Interviewer: The target is an X8 domain-containing protein from Lupinus angustifolius: MGSCNSSSWCIAKYLANDTELKNNILYVCDFLDDCKLIQPGGSCFIPDTLINHASVVMNEYYAKKGRNTWNCYFSGSGLITQSDPSYGSCKYA

The starting nanobody is: QVQLQESGGGLVQPGGSLTLSCAASGYTFYPLAMGWFRQAPGKENEGVAAIKIRRGSTTYADSVKGRFTISRDNAKDTVYLRMNSLKPEDTAIYYCASKILSSDSGYLKWYWGQGTQVTVSS

Co-folded model of the target and the binder:
Amino acid sequence: MGSCNSSSWCIAKYLANDTELKNNILYVCDFLDDCKLIQPGGSCFIPDTLINHASVVMNEYYAKKGRNTWNCYFSGSGLITQSDPSYGSCKYA
Amino acid sequence: QVQLQESGGGLVQPGGSLTLSCAASGYTFYPLAMGWFRQAPGKENEGVAAIKIRRGSTTYADSVKGRFTISRDNAKDTVYLRMNSLKPEDTAIYYCASKILSSDSGYLKWYWGQGTQVTVSS
């Protein structure tokens, strides 16, 4: 279930390596100044994994930048999906 | 194992100046930000100033804007807090902090130094 303004999301490719995922998190959190969702106590902290945290923040960036295909590139590590990846308390923007 | 070492605290008269420094080591990836927090007796921690490591942008608490300046020496992995026009209410333990990506799970966490005392009194 997505928001009224979303028809696509950006997530990390399952084959993205740890270095790519870490770089994506650092890039997005430096750029947007808003990574509360993936901090302890945040709605998207669980599961506490690198790929989950990277996917959440990559989508925050994608949504904020206007959902253009190039906003999900992340050096080839991003995947655009039409299926809402939200789960439990974690609502993808 | 990130290590943060503060220095430069001390006793100063109202209106005086101090410069705090914080040497950082032990990173595996560069930190997102470094900054200073302070805690006065009986009060909660207050963020004072922060600098983004990659972009260099700075933020300040309203109570210190115009009086305090945060800066960084990239070559030394050192962050400075120049404090001017000090007031008795600036008396606190000042902690250096670094916001670092956890190597295990990829979330950002503040790591804290041991603190340095700043006392402003006549």
């Amino acid at each position: 279930m997505g928001s009224c303004n979303s028809s696509s999301w950006c997530i990390a490719k399952y084959l993205a390596n740890d270095t790519e995922l870490k770089n994506n998190i650092l890039y997005v959190c430096d750029f947007l100044d808003d990574c509360k969702l993936i901090q302890p106590g945040g709605s998207c902290f669980i599961p506490d994994t690198l790929i989950n945290h990277a996917s959440v923040v990559m989508n925050e960036y994608y949504a904020k930048k206007g959902r253009n295909t190039w906003n999900c590139y992340f050096s080839g590590s991003g995947l655009i999906t039409q299926s809402d990846p939200s789960y439990g308390s974690c609502k993808y923007a | 194992q990130v290590q943060l070492q503060e220095s430069g605290g001390g006793l100063v008269q109202p209106g005086g100046s101090l410069t705090l420094s914080c040497a950082a080591s032990g990173y595996t990836f560069y930190p997102l930000a470094m900054g200073w927090f302070r805690q006065a007796p009986g009060k909660e921690n207050e963020g004072v100033a922060a600098i983004k490591i990659r972009r260099g942008s700075t933020t300040y608490a309203d109570s210190v804007k115009g009086r305090f300046t945060i800066s960084r020496d990239n070559a030394k992995d050192t962050v400075y807090l120049r404090m001017n026009s000090l007031k008795p209410e600036d008396t606190a333990i000042y902690y250096c902090a670094s916001k670092i990506l956890s190597s295990d799970s990829g979330y950002l966490k503040w790591y804290w130094g041991q603190g340095t005392q700043v006392t402003v009194s006549s």

None of these binders has been made or tested; all structures and binding effects are predictions.

Numbering sequentially along each chain, what do F to Y at position 29 and L to A at position 108 do to the binder?

Designer: F29 rests against target K22 and L26, while L108 touches target C29 and hydrogen-bonds through its backbone to target Q39. The pair is predicted to be very harmful. No reliable pose emerges, and neither edit can be singled out.

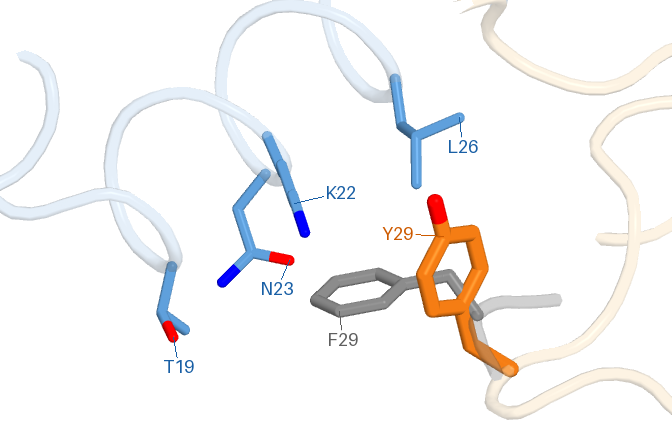
F to Y at position 29 is overlaid on the earlier pose near target K22 and L26, with the old side chain gray, the new orange and target residues blue. Only one of the repeated predictions is pictured each time, with dashes for its possible hydrogen bonds; the discussion ignores those that don't recur across predictions.

Interviewer: What about Y to R at position 30 with L to Y at position 32?

Designer: Y30 touches target L26, and L32 meets target C29 and D30. Computed binding goes up, making this the running best. R30 only grazes L26, but Y32 spreads across target L26, C29, D30 and D34, hydrogen-bonding to D34 and the C29 backbone. Its larger, hydroxyl-bearing side chain may help, though the edits aren't separated.

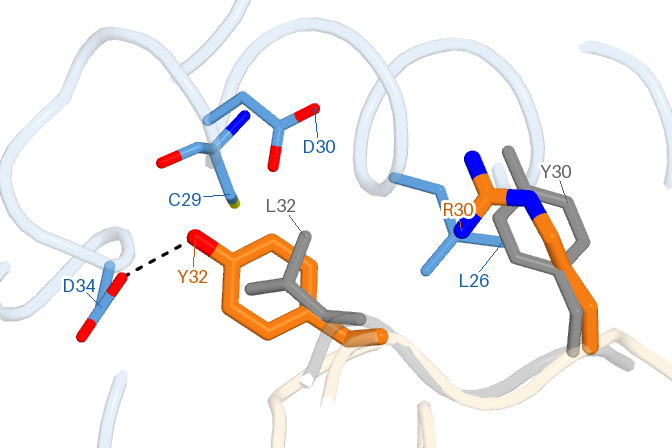
Y to R at position 30 and L to Y at position 32 appear with target L26, C29, D30 and D34.

Interviewer: And R to L at position 30?

Designer: R30 just brushes target L26. This variant is expected to be a weaker binder. Leucine makes equally little contact, so the contacts don't explain the drop.

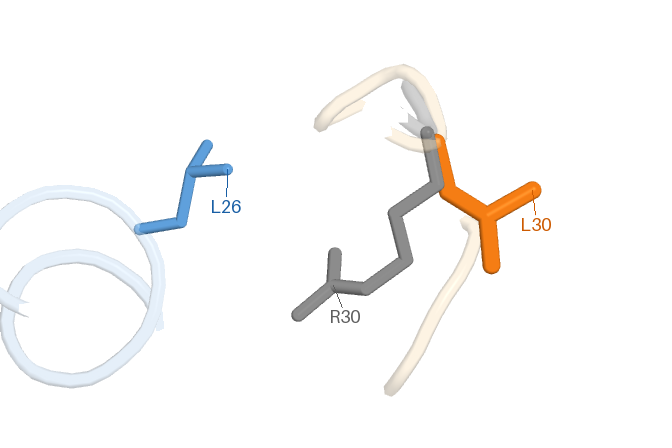
R to L at position 30 appears beside target L26.

Interviewer: How about S to T at position 102 and S to D at position 103?

Designer: S102 has no lasting contact, and the S103 backbone hydrogen-bonds to target K22. The pair is computed to be favorable, and both edits carry forward. T102 still has no steady partner, while D103 keeps the bond and adds a salt bridge to K22. That charge pairing is a plausible cause, though unisolated.

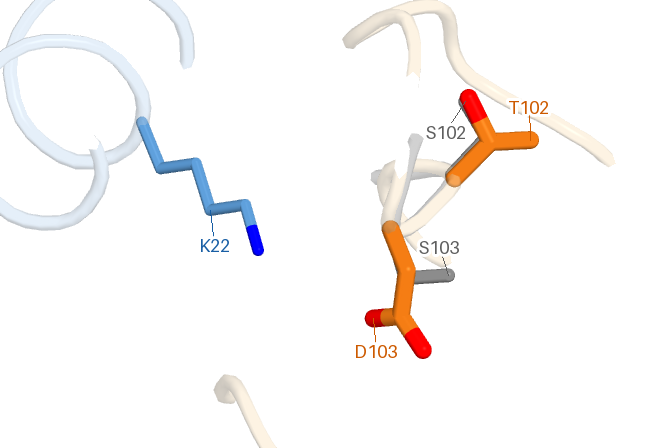
S to T at position 102 and S to D at position 103 appear with target K22.

Interviewer: T to H at position 102, with L to Y at position 108?

Designer: T102 has no steady contact, and L108 sits against target C29. Computed binding goes down sharply, with no dependable pose. Tyrosine may fit poorly in leucine's place, but histidine could also contribute.

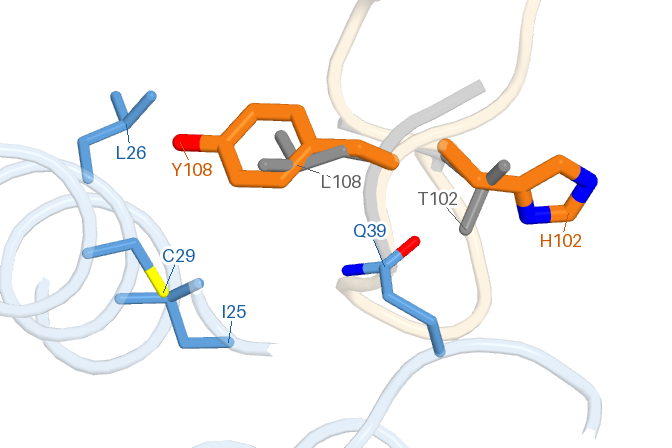
T to H at position 102 and L to Y at position 108 appear with target C29 and Q39.

Interviewer: What if L to Y at position 108 comes with R to K at position 55?

Designer: R55 leans on target D30, and L108 on target C29. This is predicted to be very harmful too. Both replacements keep those contacts, but binder L101 loses target I25 and L26, and binder Y32 loses its bond to C29. The bulkier Y108 may displace its neighbors, although K55 isn't ruled out.

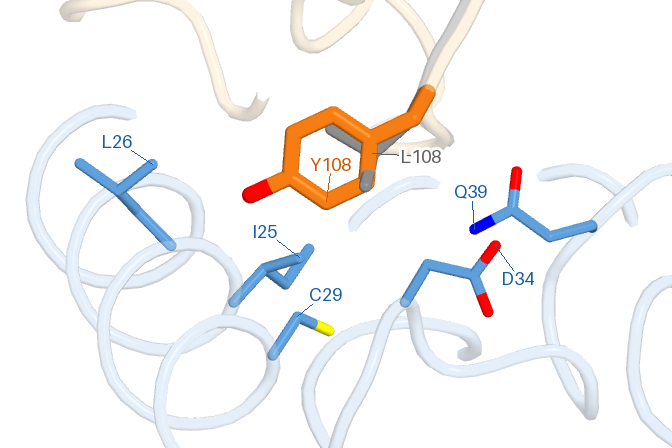
L to Y at position 108 appears among target I25, L26, C29 and Q39.

Interviewer: What about L to S at position 101 and G to D at position 106?

Designer: L101 lies against target K22, I25 and L26, and G106 skims target I25, I38, L50 and H53. The pair is computed to be strongly unfavorable, leaving no trustworthy pose. Lost hydrophobic contact or a charge in cramped surroundings could each be responsible.

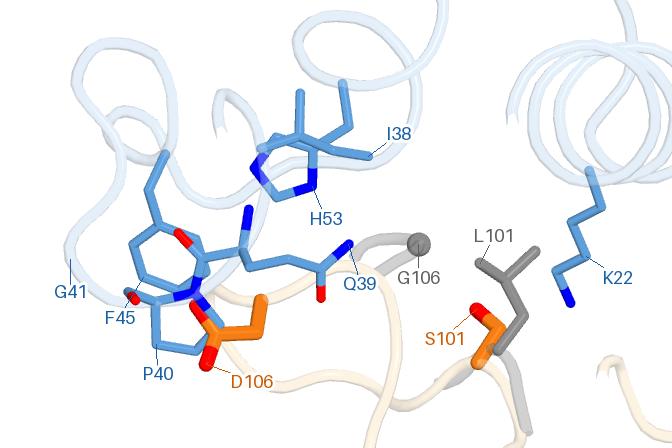
L to S at position 101 and G to D at position 106 are overlaid on the earlier pose near target K22, I38 and H53.

Interviewer: And S to Y at position 105?

Designer: S105 touches target D48 and T49, hydrogen-bonding to D48 and, through its backbone, to target H53. Computed binding goes down steeply. Tyrosine keeps the backbone bond but loses the D48 bond and the T49 contact, suggesting that serine's short side chain places its hydroxyl better for this loop.

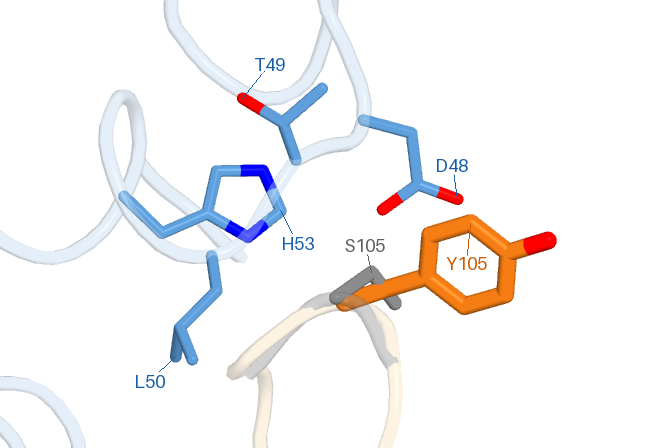
S to Y at position 105 appears with target D48, T49 and H53.

Interviewer: What does F to H at position 29 do?

Designer: In the running best, F29 covers target T19, K22, N23 and L26. The edit is predicted to be harmless, but brings no clear gain, so F29 stays. Histidine only grazes L26, which suggests the phenylalanine contacts contribute little.

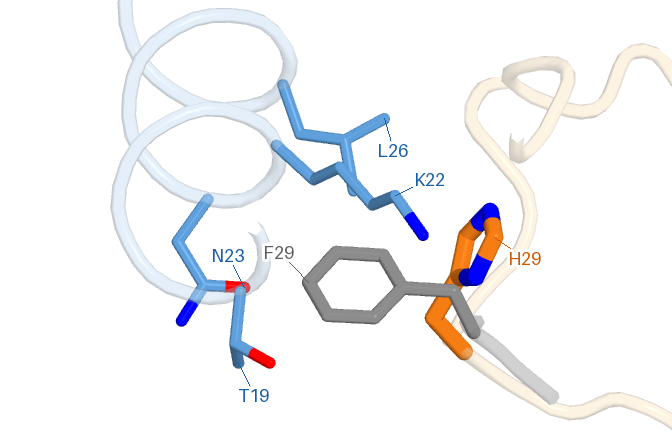
F to H at position 29 appears with target T19, K22, N23 and L26.

Interviewer: And Y to R at position 32?

Designer: Y32 lies over target C29 and D30 and hydrogen-bonds to the C29 backbone. The variant is expected to be a much weaker binder. Arginine preserves the bond but loses the packing, and binder R30 loses target L26 and D30. The ring probably supplies a fit that the hydrogen bond alone cannot.

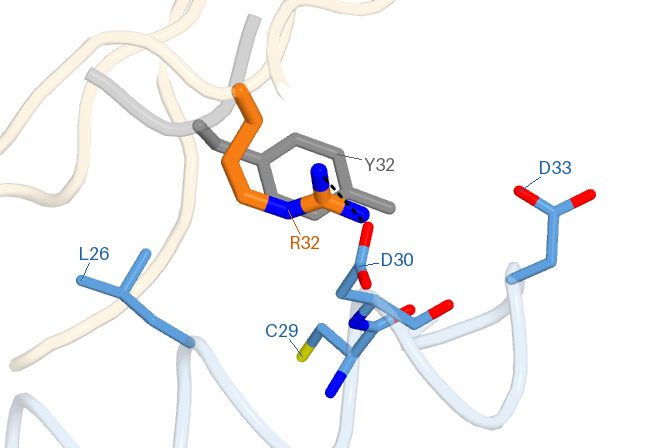
Y to R at position 32 appears with target L26, C29 and D30.

Interviewer: How about R to G at position 30 with L to V at position 108?

Designer: R30 now touches target L26 and forms a salt bridge with target D30, while L108 meets target C29. Together the edits are computed to be highly unfavorable, and the pose is uncertain. Glycine may loosen its loop, or valine may lack leucine's reach.

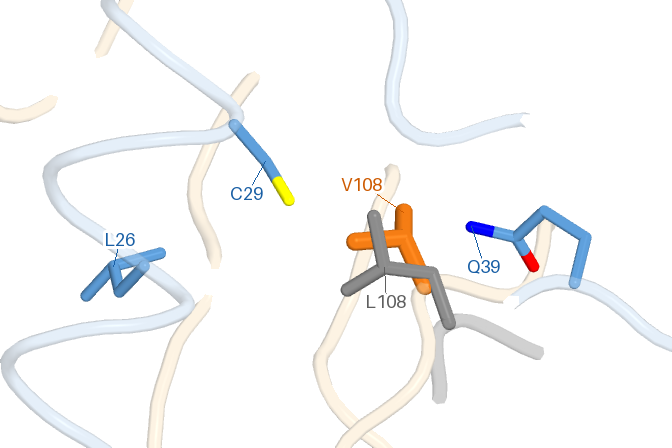
L to V at position 108 appears near target L26, C29 and Q39.

Interviewer: What happens with Y to N at position 107?

Designer: Y107 nestles against target P40, F45 and H53. This edit alone is predicted to be very harmful. No convincing pose remains, probably because small, polar asparagine cannot cover that cluster of rings.

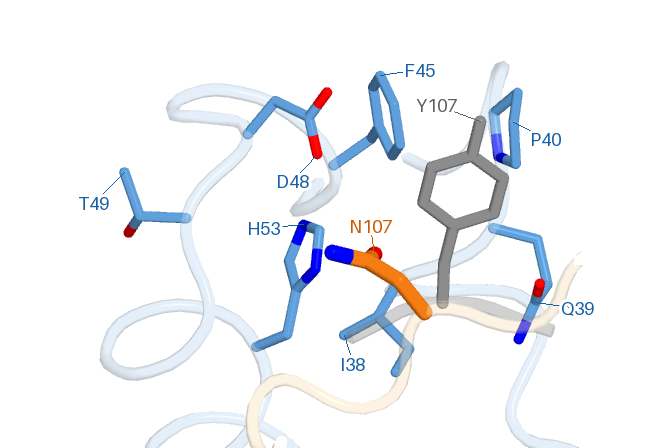
Y to N at position 107 is overlaid on the earlier pose near target P40, F45 and H53.

Interviewer: And Y to R at position 107?

Designer: That replaces the same tyrosine against target P40, F45 and H53, and computed binding again goes far down. Arginine reaches P40 and F45 and gains a salt bridge to target D48, but loses H53. Both results suggest that this patch prefers an aromatic ring, even over an added charge pair.

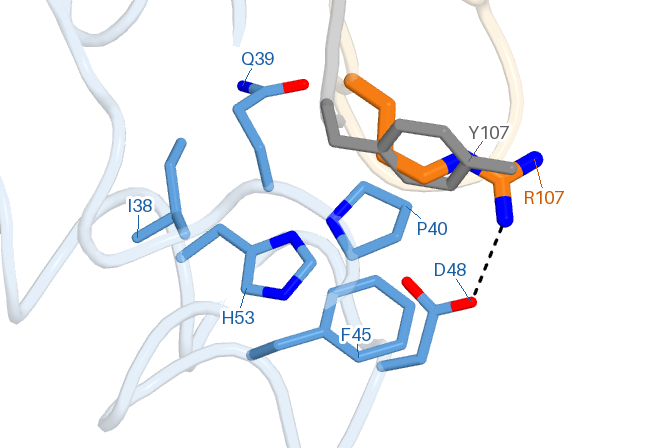
Y to R at position 107 appears with target P40, F45, D48 and H53.

Interviewer: What about R to Y at position 55 and L to M at position 108?

Designer: R55 contacts target D30, and L108 target C29. A much weaker binder is expected. Both contacts survive, but binder R30 and Y32 lose their hold on D30. That rearrangement may matter, though the contacts don't identify the responsible edit.

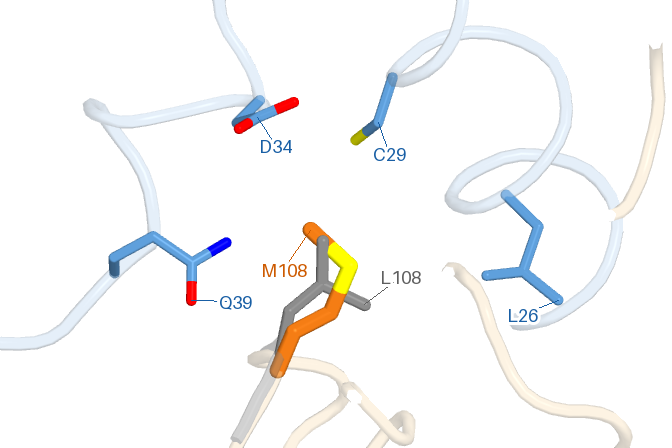
L to M at position 108 appears with target C29, D34 and Q39.

Interviewer: And L to T at position 101 with L to D at position 108?

Designer: These leucines line a target helix, along K22, I25, L26 and C29. The pair is predicted to be severely harmful, with no reliable pose. Polar replacements probably suit this largely hydrophobic face poorly.

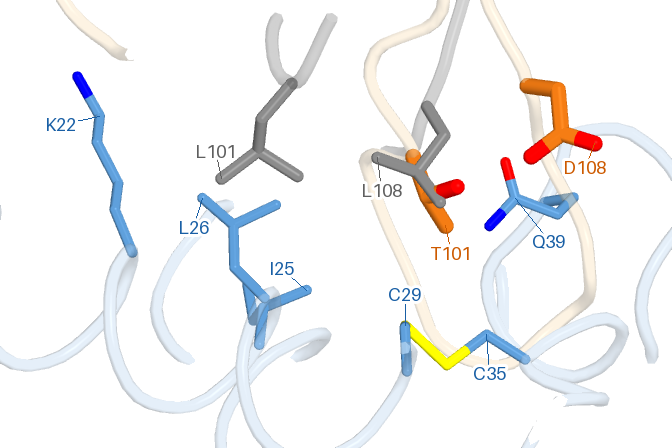
L to T at position 101 and L to D at position 108 are overlaid on the earlier pose near target I25, L26 and C29.

Interviewer: What does R to L at position 54 do?

Designer: R54 rests on target Y27 and D30. The edit is predicted to be helpful and joins the running best. Leucine keeps both contacts, and binder R55 takes over the D30 salt bridge from binder R30. Leucine may suit the Y27 ring while easing the crowding of positive charges.

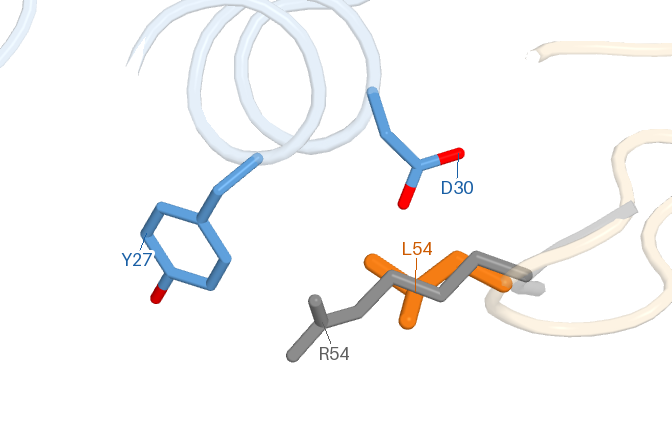
R to L at position 54 appears with target Y27 and D30.

Interviewer: And R to Y at position 30 with L to S at position 54?

Designer: R30 touches target L26, and L54 target Y27 and D30. Computed binding goes down sharply. Y30 still meets L26, but S54 loses Y27, and binder Y107 loses target H53. Serine may be too short to reach Y27 as arginine and leucine do, though Y30 could share the blame.

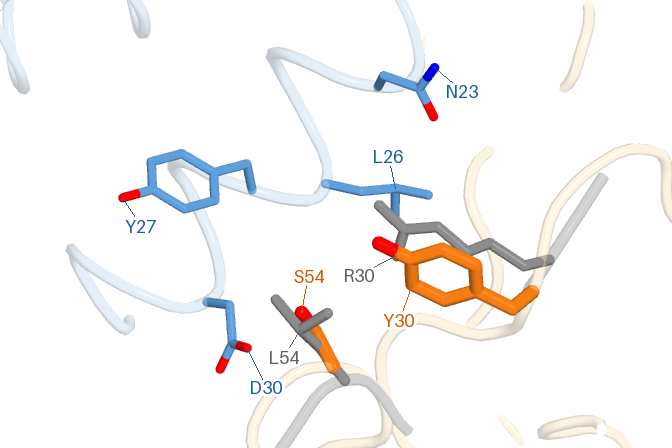
R to Y at position 30 and L to S at position 54 appear with target L26, Y27 and D30.

Interviewer: Which design is best overall?

Designer: The one carrying R30, Y32, L54, T102 and D103. It is expected to be a much stronger binder than the start, with moderate confidence in its modelled interface: QVQLQESGGGLVQPGGSLTLSCAASGYTFRPYAMGWFRQAPGKENEGVAAIKILRGSTTYADSVKGRFTISRDNAKDTVYLRMNSLKPEDTAIYYCASKILTDDSGYLKWYWGQGTQVTVSS

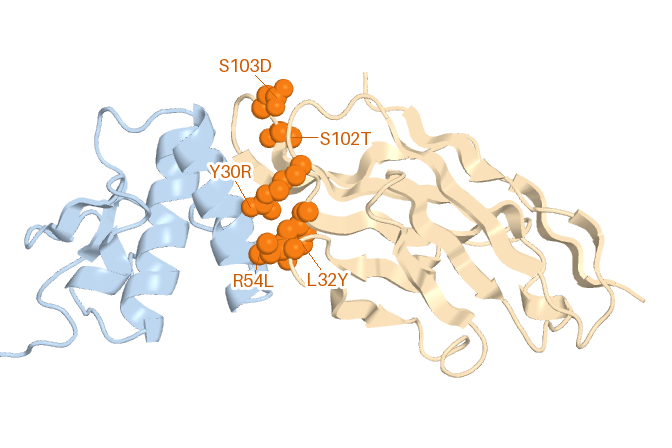
The final complex shows the target in pale blue and the binder in pale orange, with side chains changed from the start as orange spheres.

Interviewer: What does this target want from a binder?

Designer: The predictions favor aromatic rings at binder position 107, against target P40, F45 and H53, and at position 32, over target C29 and D30. They also favor a small hydrogen-bonding serine at 105, beside target D48, and hydrophobic leucine at 54, against target Y27. Single edits support each of these.

Paired edits suggest keeping leucines at 101 and 108 along the target helix, glycine at 106, and an acidic residue at 103 facing target K22. Position 29 tolerates histidine, while position 30 prefers arginine to leucine.

The predictions argue against trading the tyrosines at 32 or 107 for arginine, putting a bulky ring at 105, or replacing L108, where every replacement tried comes with a large computed loss, though always alongside another edit.